The target was endoribonuclease YbeY from the Parcubacteria group. Its site combined a stretch of helix, neighbouring loops, and strands bearing both hydrophobic and acidic side chains.

Target sequence: MDAAAKRLRISYKKIKDEVLGKEYDLSLAFLSASEMRDVTIRTKNKDKVSNVLSFPLSKTSGEILICRKAAAPFSVGYLFIHGLFHLKGFKHGVRMETQERRILKQFKLRMHEQNSHRN

Starting minibinder, 93 residues: PSLEEILEFLEGLKGKMDDEIVEAFREIIKALEASSNALMAKVNELEKEGSEEALKKADELNEIVSHEVLIIRALGRLIRIYQKRKAKEEEKQ

Structure prediction before any mutation:
């Protein structure tokens, strides 16, 4: 069994608690490419397949949507962390990247997926 | 009511969902999606026009769309939470 898959499954709640706090009610869902394209059109007015979308739904609740098929080269764990910092109010930039690296290191996660190459 | 008040009200319904409320929420989602799609089409037209007046109107419509989008997501989340609970109860049968 892939160690990264085991870590990823176990770590979602712990990572969420570290970044947003235990009281934050987070919804996480994985969408197909067509489902994510549809959401991206309706929410961002852009005809593309996003890899991750975040929606702050109250002061203490929010939603993260991830499309695994659009994730490469990023790992799902990184996309989840990225979404958490968006929910926390960060904008893209060095401050957010620094926090993402801190969390990746703390939970021993990689930014990029370790893909087998067929050759 | 403000967007924040609407979202907090919806969060308060989390433990009160049932099949009838789900159907009502699905109809509300349909209406909001239709509204959001129509507004986004108008935003695209205004942005192509490009005058200062058109761009200001486009910004106003985009704000409305952003509010509708958040409400759609909040409603959908409540439906999904309820359906997961219902599915668990049916597994025990």
């Amino acid at each position: 069994m892939d160690a990264a898959a085991k870590r990823l499954r176990i770590s979602y709640k712990k990572i969420k608690d570290e970044v947003l706090g235990k009281e934050y009610d987070l919804s996480l869902a994985f969408l197909s490419a067509s489902e994510m394209r549809d959401v991206t059109i309706r929410t961002k007015n852009k005809d593309k397949v996003s890899n991750v979308l975040s929606f702050p739904l109250s002061k203490t609740s929010g939603e993260i949507l991830i499309c695994r098929k659009a994730a490469a080269p990023f790992s799902v764990g990184y996309l989840f962390i990225h979404g958490l910092f968006h929910l926390k109010g960060f904008k893209h930039g060095v401050r957010m990247e620094t926090q993402e690296r801190r969390i990746l290191k703390q939970f021993k996660l990689r930014m990029h997926e370790q893909n087998s190459h067929r050759n | 009511p403000s967007l924040e008040e609407i979202l907090e009200f919806l969060e308060g319904l989390k433990g009160k969902m049932d099949d009838e409320i789900v159907e009502a929420f699905r109809e509300i989602i349909k209406a909001l999606e239709a509204s959001s799609n129509a507004l986004m089409a108008k935003v695209n037209e205004l942005e192509k026009e490009g005058s200062e007046e058109a761009l200001k109107k486009a910004d106003e419509l985009n704000e409305i769309v952003s509010h509708e989008v958040l409400i759609i997501r909040a409603l959908g989340r409540l439906i999904r939470i309820y359906q997961k609970r219902k599915a668990k109860e049916e597994e025990k049968q």

Nothing was measured in an assay; all structures and effects on binding were computed.

At the start, binder Met40 and Val69 lay against the target helix around Arg42, while binder Leu7 and Leu70 covered target strand residues Leu57 and Phe55, respectively. Salt bridges joined binder Lys14 and Arg77 to target Asp25, and binder Arg73 and Arg80 to target Glu63. Each variant was made from, and compared with, the best design so far, called the reference.

Under E33V/R80V, predicted binding was severely impaired. Binder Glu33, on helix 2, had only grazed target Arg42, whereas Arg80, on helix 3, had paired with target Glu63. Losing that charge pair may have been costly, but the variant had no reliable pose and neither mutation was tried alone.

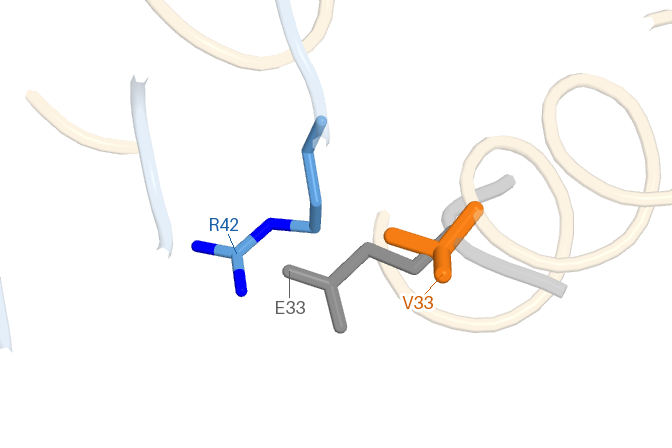
E33V beside target Arg42, overlaid on the reference pose, with the old side chain gray, the new one orange and target residues blue. The close-ups each come from a single predicted structure, whose polar contacts are dashed; only those that persist from model to model count as bonds in the text.

I72E/R73F versus the reference gave a large predicted advantage to the reference. On binder helix 3, Ile72 had lacked a steady partner and Arg73 had bridged to target Glu63. The variant could not be placed confidently, leaving open whether the added acid or the bulky ring was responsible.

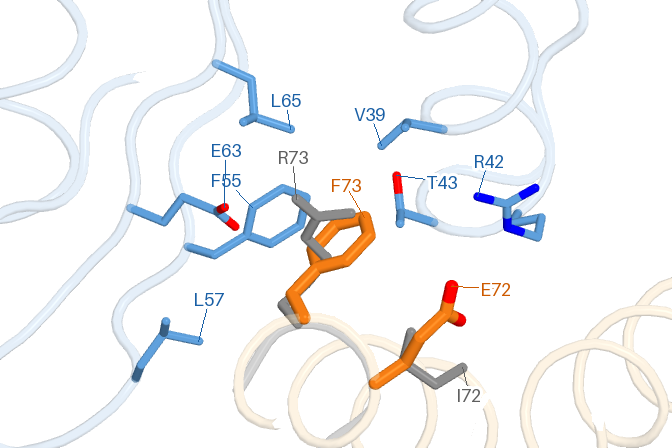
I72E/R73F overlaid on the reference pose, near target Arg42, Phe55 and Glu63.

As a variant of the reference, S36A/L70E was predicted to be a far weaker binder. Binder Ser36 had merely brushed target Arg42, while Leu70 had rested on target Phe55. No dependable pose emerged, but burying a carboxylate against an aromatic ring would plausibly be expensive.

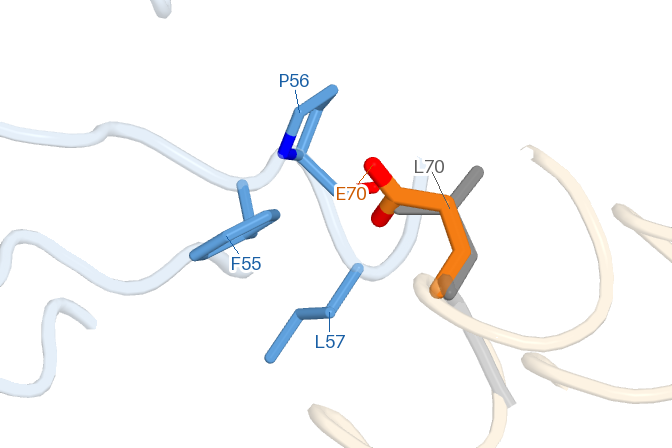
L70E overlaid on the reference pose, with target Phe55, Pro56 and Leu57.

With N44T/E47R, modelled binding went up sharply. On binder helix 2, neither original residue had touched the target steadily, nor did Thr44. Arg47, however, reached target loop residue Asn45 with a hydrogen bond, and binder Asn62 gained one to the backbone of target Arg42. These bonds may have secured this end of the interface, though the credit belonged to the pair. The variant became the reference.

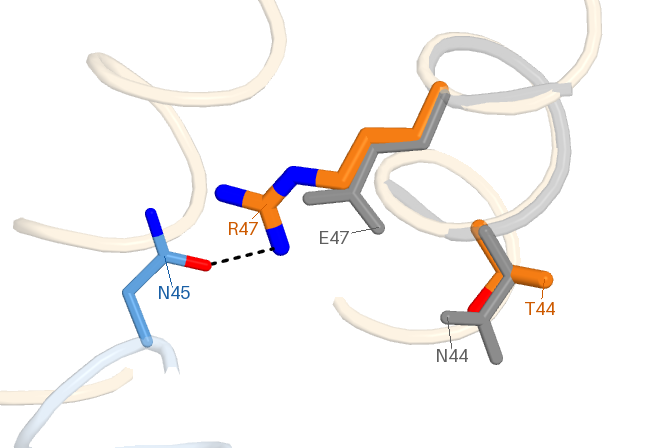
N44T/E47R near target Asn45, with the old binder overlaid on the new pose.

When the binder took on L70I, its expected engagement with the target was preserved. Both isomers lay against target Phe55, suggesting that hydrophobic character mattered more than branching here. The reference kept its leucine.

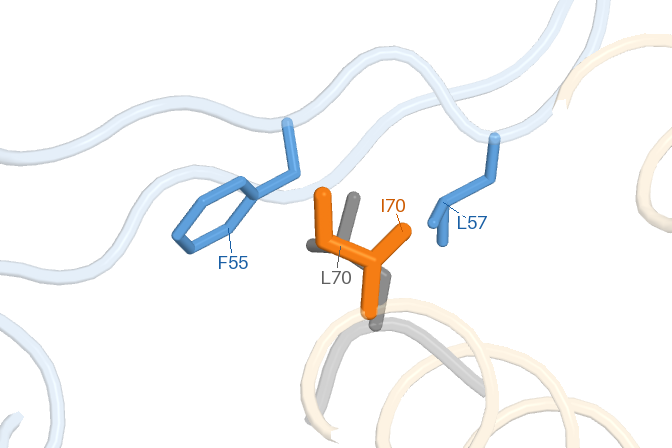
L70I with target Phe55 and Leu57.

N37D/L70I was likely a wash. On binder helix 2, Asp37 turned a hydrogen bond with target Arg42 into a salt bridge, while binder Ile70 again met target Phe55. The cost of desolvating the new charge may have offset its attraction. Neither mutation was kept.

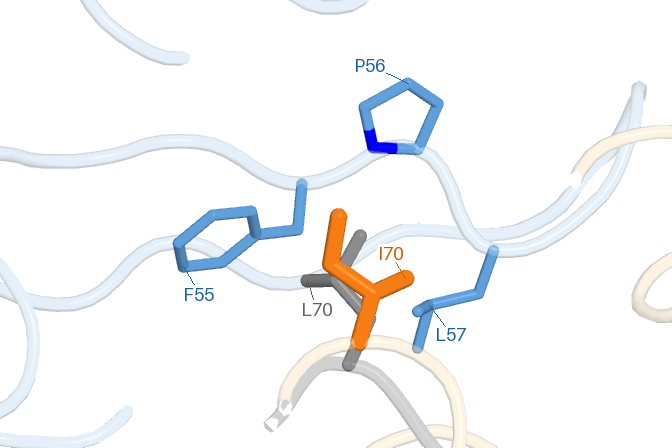
L70I with target Phe55, Pro56 and Leu57.

Computed binding under V65A was impaired. Val65, on binder helix 3, had leaned on target Arg42, and alanine was apparently too short to reach it. A hydrogen bond from binder Glu8 to the backbone of target Lys59 also disappeared.

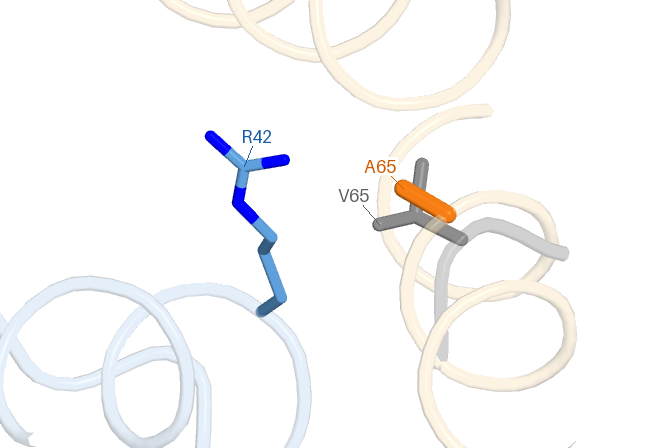
V65A beside target Arg42.

Between S36L/R77Y and the reference, the prediction heavily favored the reference. Binder Leu36 lost the hydrogen bonds that serine now made to target Arg42. Binder Tyr77 traded the salt bridge with target Asp25 for a hydrogen bond and lay against target Ser27 and Leu57. The pose shifted, and despite some new contacts, binder Asn37 and Met40 let go of target Arg42, as did binder Arg47 of target Asn45. Either mutation could have caused this rearrangement.

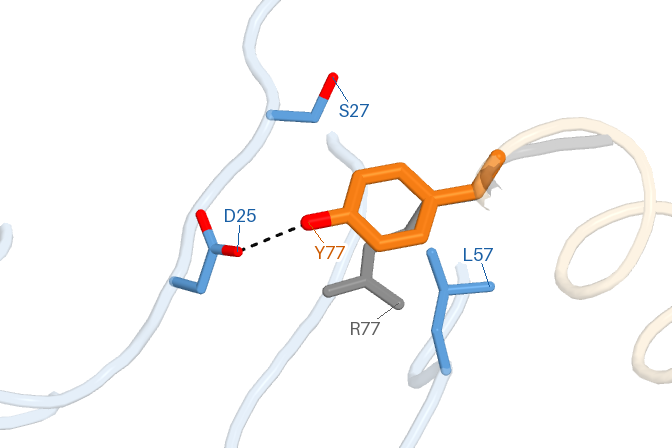
R77Y with target Asp25, Ser27 and Leu57, the old binder overlaid on the new pose.

R77L was modelled as a stronger binder than the reference. Binder Arg77 had formed a salt bridge with target Asp25 and a hydrogen bond with target Ser27. Leucine gave up both and nestled against target Ser27, Leu57, Ser61 and Gly62, while binder Glu11 left the like charge of target Asp25 and bonded to target Ser58 and Thr60. A compact nonpolar side chain apparently fitted these strands better, and it was carried forward.

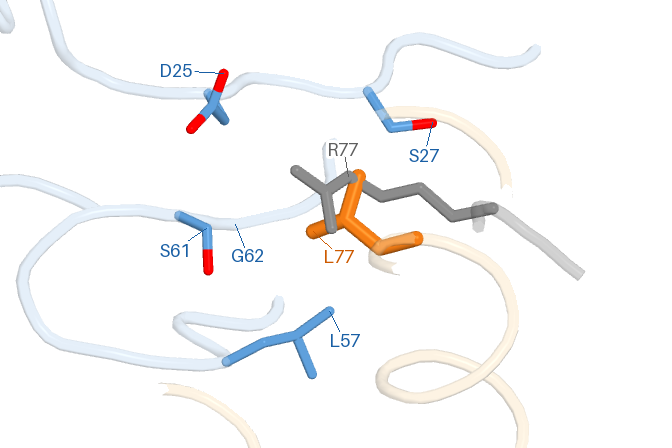
R77L among target Asp25, Ser27, Leu57, Ser61 and Gly62.

With S36Q, predicted binding stayed put. Binder Gln36 hydrogen-bonded to target Arg42 as serine had, so either polar group seemed adequate. Serine remained in the reference.

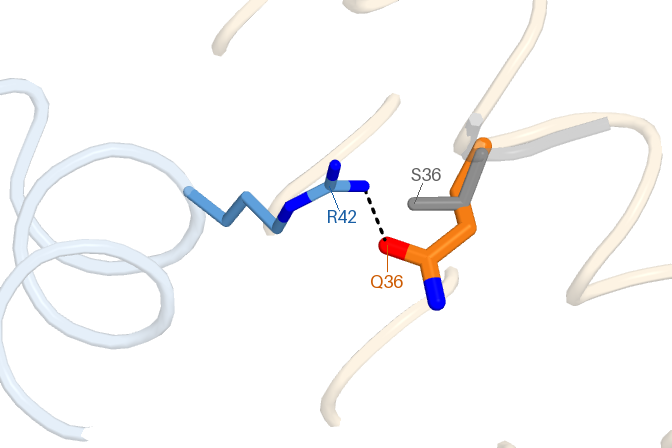
S36Q beside target Arg42.

When the binder took on R85K, its modelled engagement was essentially unchanged. Arg85, late in binder helix 3, had only skimmed target Asp25, and lysine found no lasting partner. Binder Lys14 lost a hydrogen bond to the backbone of target Thr60 at no evident cost. The mutation was not retained.

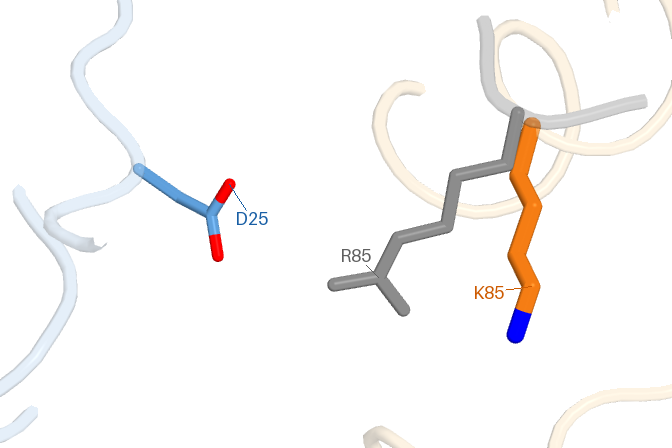
R85K near target Asp25.

R73L/A74M was likely an improvement. Binder Arg73 had touched target Phe55 and Leu65 and paired with target Glu63; leucine dropped the salt bridge and covered target Phe55 and Leu57. Binder Met74 offered that same Leu57 a larger side chain than alanine had. Better burial of this hydrophobic patch probably outweighed the contacts lost by binder Lys14 and Leu77. Both mutations entered the reference, their separate contributions unknown.

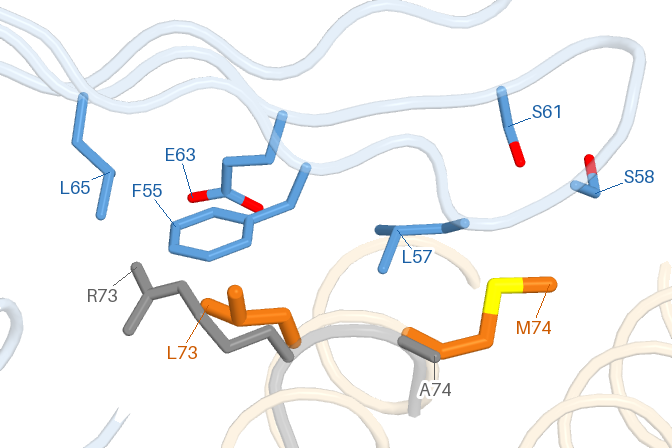
R73L/A74M with target Phe55, Leu57, Glu63 and Leu65.

Predicted binding under E11N was preserved. On binder helix 1, Asn11 kept the hydrogen bond to target Ser58 but not that to Thr60, and binder Leu77 lost touch with target Ser61. Those contacts seemed dispensable here, and the reference was unchanged.

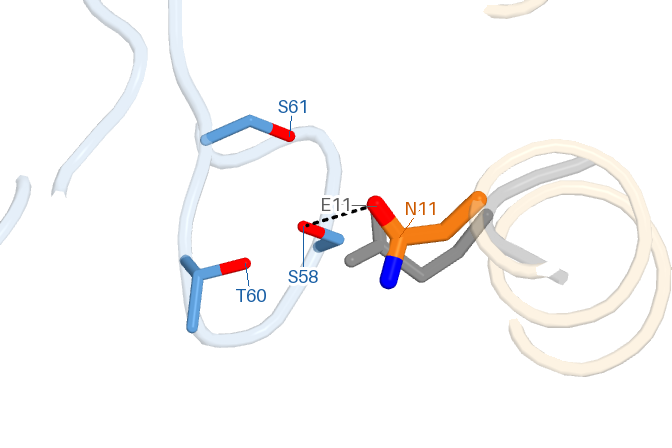
E11N with target Ser58, Thr60 and Ser61.

N62L/L70V versus the reference was a computed tie. Binder Leu62 replaced hydrogen bonds to the backbone of target Ile41 and Arg42 with packing against Arg42, while the smaller binder Val70 scarcely reached target Phe55. Binder Asp59 and Ser66 also lost their respective contacts with target Asn45 and Thr43. The contacts did not explain the tie, and neither mutation was adopted.

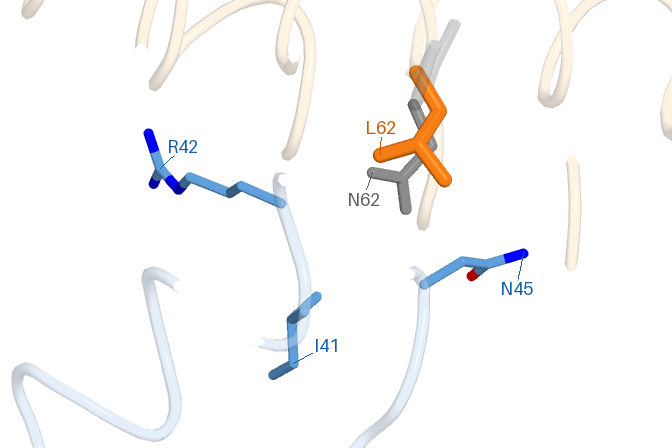
N62L with target Ile41, Arg42 and Asn45.

V65Y/R85N was predicted to be a much weaker binder than the reference. Binder Val65 had sat against target Arg42, whereas binder Arg85 had no stable contact. Crowding of the target helix by tyrosine was therefore the likelier cause, although there was no trustworthy pose to support this.

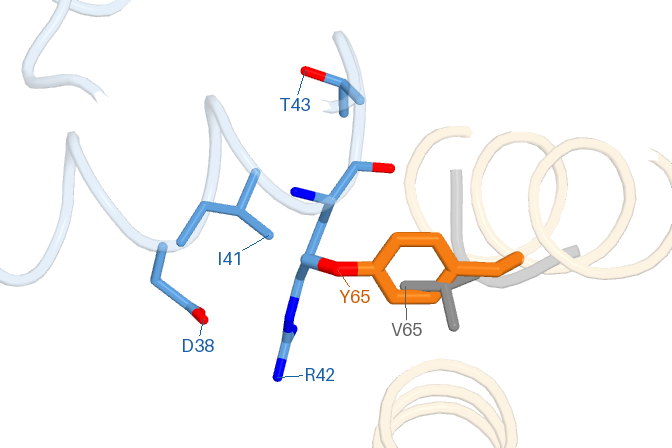
V65Y with target Asp38, Ile41, Arg42 and Thr43.

With M74I, computed binding went down. Binder Ile74 still touched target Leu57, but binder Leu77 lost target Ser61, and binder Glu11, now bonded to that serine, came close to the like charge of target Asp25. The stiffer, β-branched side chain may have seated the helix less well.

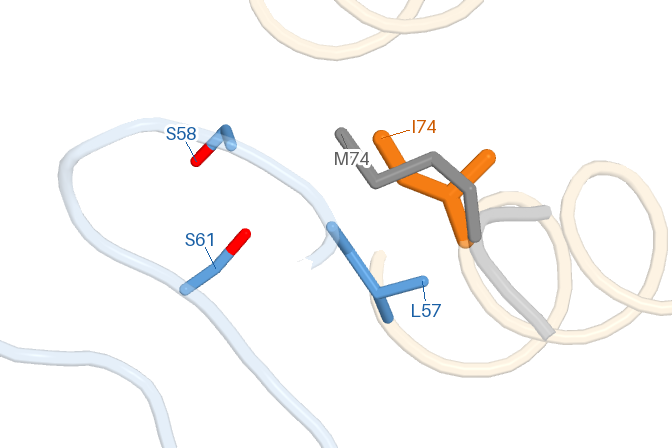
M74I with target Leu57, Ser58 and Ser61.

When the binder took on E11D/N62F, its expected engagement was impaired. Binder Asp11 held target Ser58 but lost Thr60. Binder Phe62 lay across target Ile41, Arg42 and Asn45 without asparagine's bonds to the backbone, and binder Asp59 and Ser66 lost their contacts. Similar losses had been tolerated earlier, so the ring's bulk or the shorter acid's placement may have mattered more.

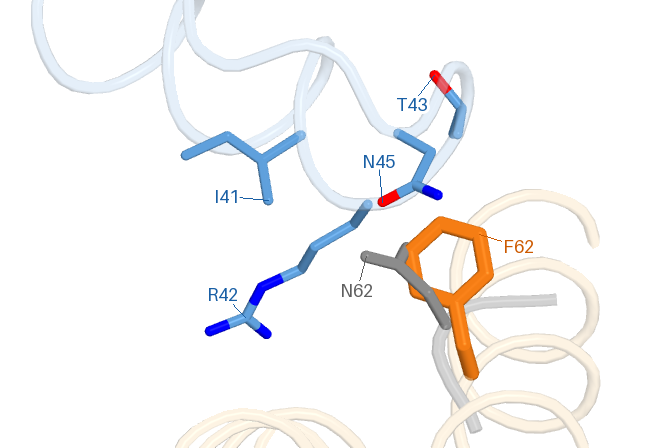
N62F with target Ile41, Arg42, Thr43 and Asn45.

The best design overall carried N44T/E47R/R73L/A74M/R77L. Its modelled interface was confident, and it was predicted to bind far better than the start.

Final sequence: PSLEEILEFLEGLKGKMDDEIVEAFREIIKALEASSNALMAKVTELRKEGSEEALKKADELNEIVSHEVLIILMLGLLIRIYQKRKAKEEEKQ

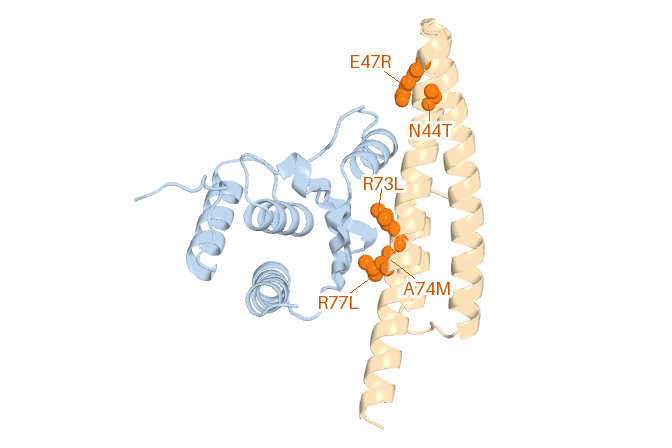
The final complex, with the target pale blue, the binder pale orange and the side chains of N44T/E47R/R73L/A74M/R77L as orange spheres.

Over the target strands around Phe55 and Leu57, the predictions favored a nonpolar binder face: leucine or isoleucine at 70, Leu73 together with a flexible Met74, and Leu77, even at the price of salt bridges. Polar contacts flanked this patch, with binder Lys14 paired to target Asp25, binder Arg80 to target Glu63, and glutamate or asparagine at binder position 11 bonded to target Ser58.

Around target Arg42, they favored hydrogen-bonding side chains at binder positions 36 and 37 and a moderately sized valine at 65, alongside binder Met40, Asn62 and Val69. Binder Arg47, introduced with Thr44, extended the interface to target Asn45. In the binder, the predictions disfavored alanine at 65 and isoleucine at 74. Less certainly, because each came with a second mutation, they also argued against an acid at 70, valine at 80, and aromatic rings at 62, 65, 73 or 77.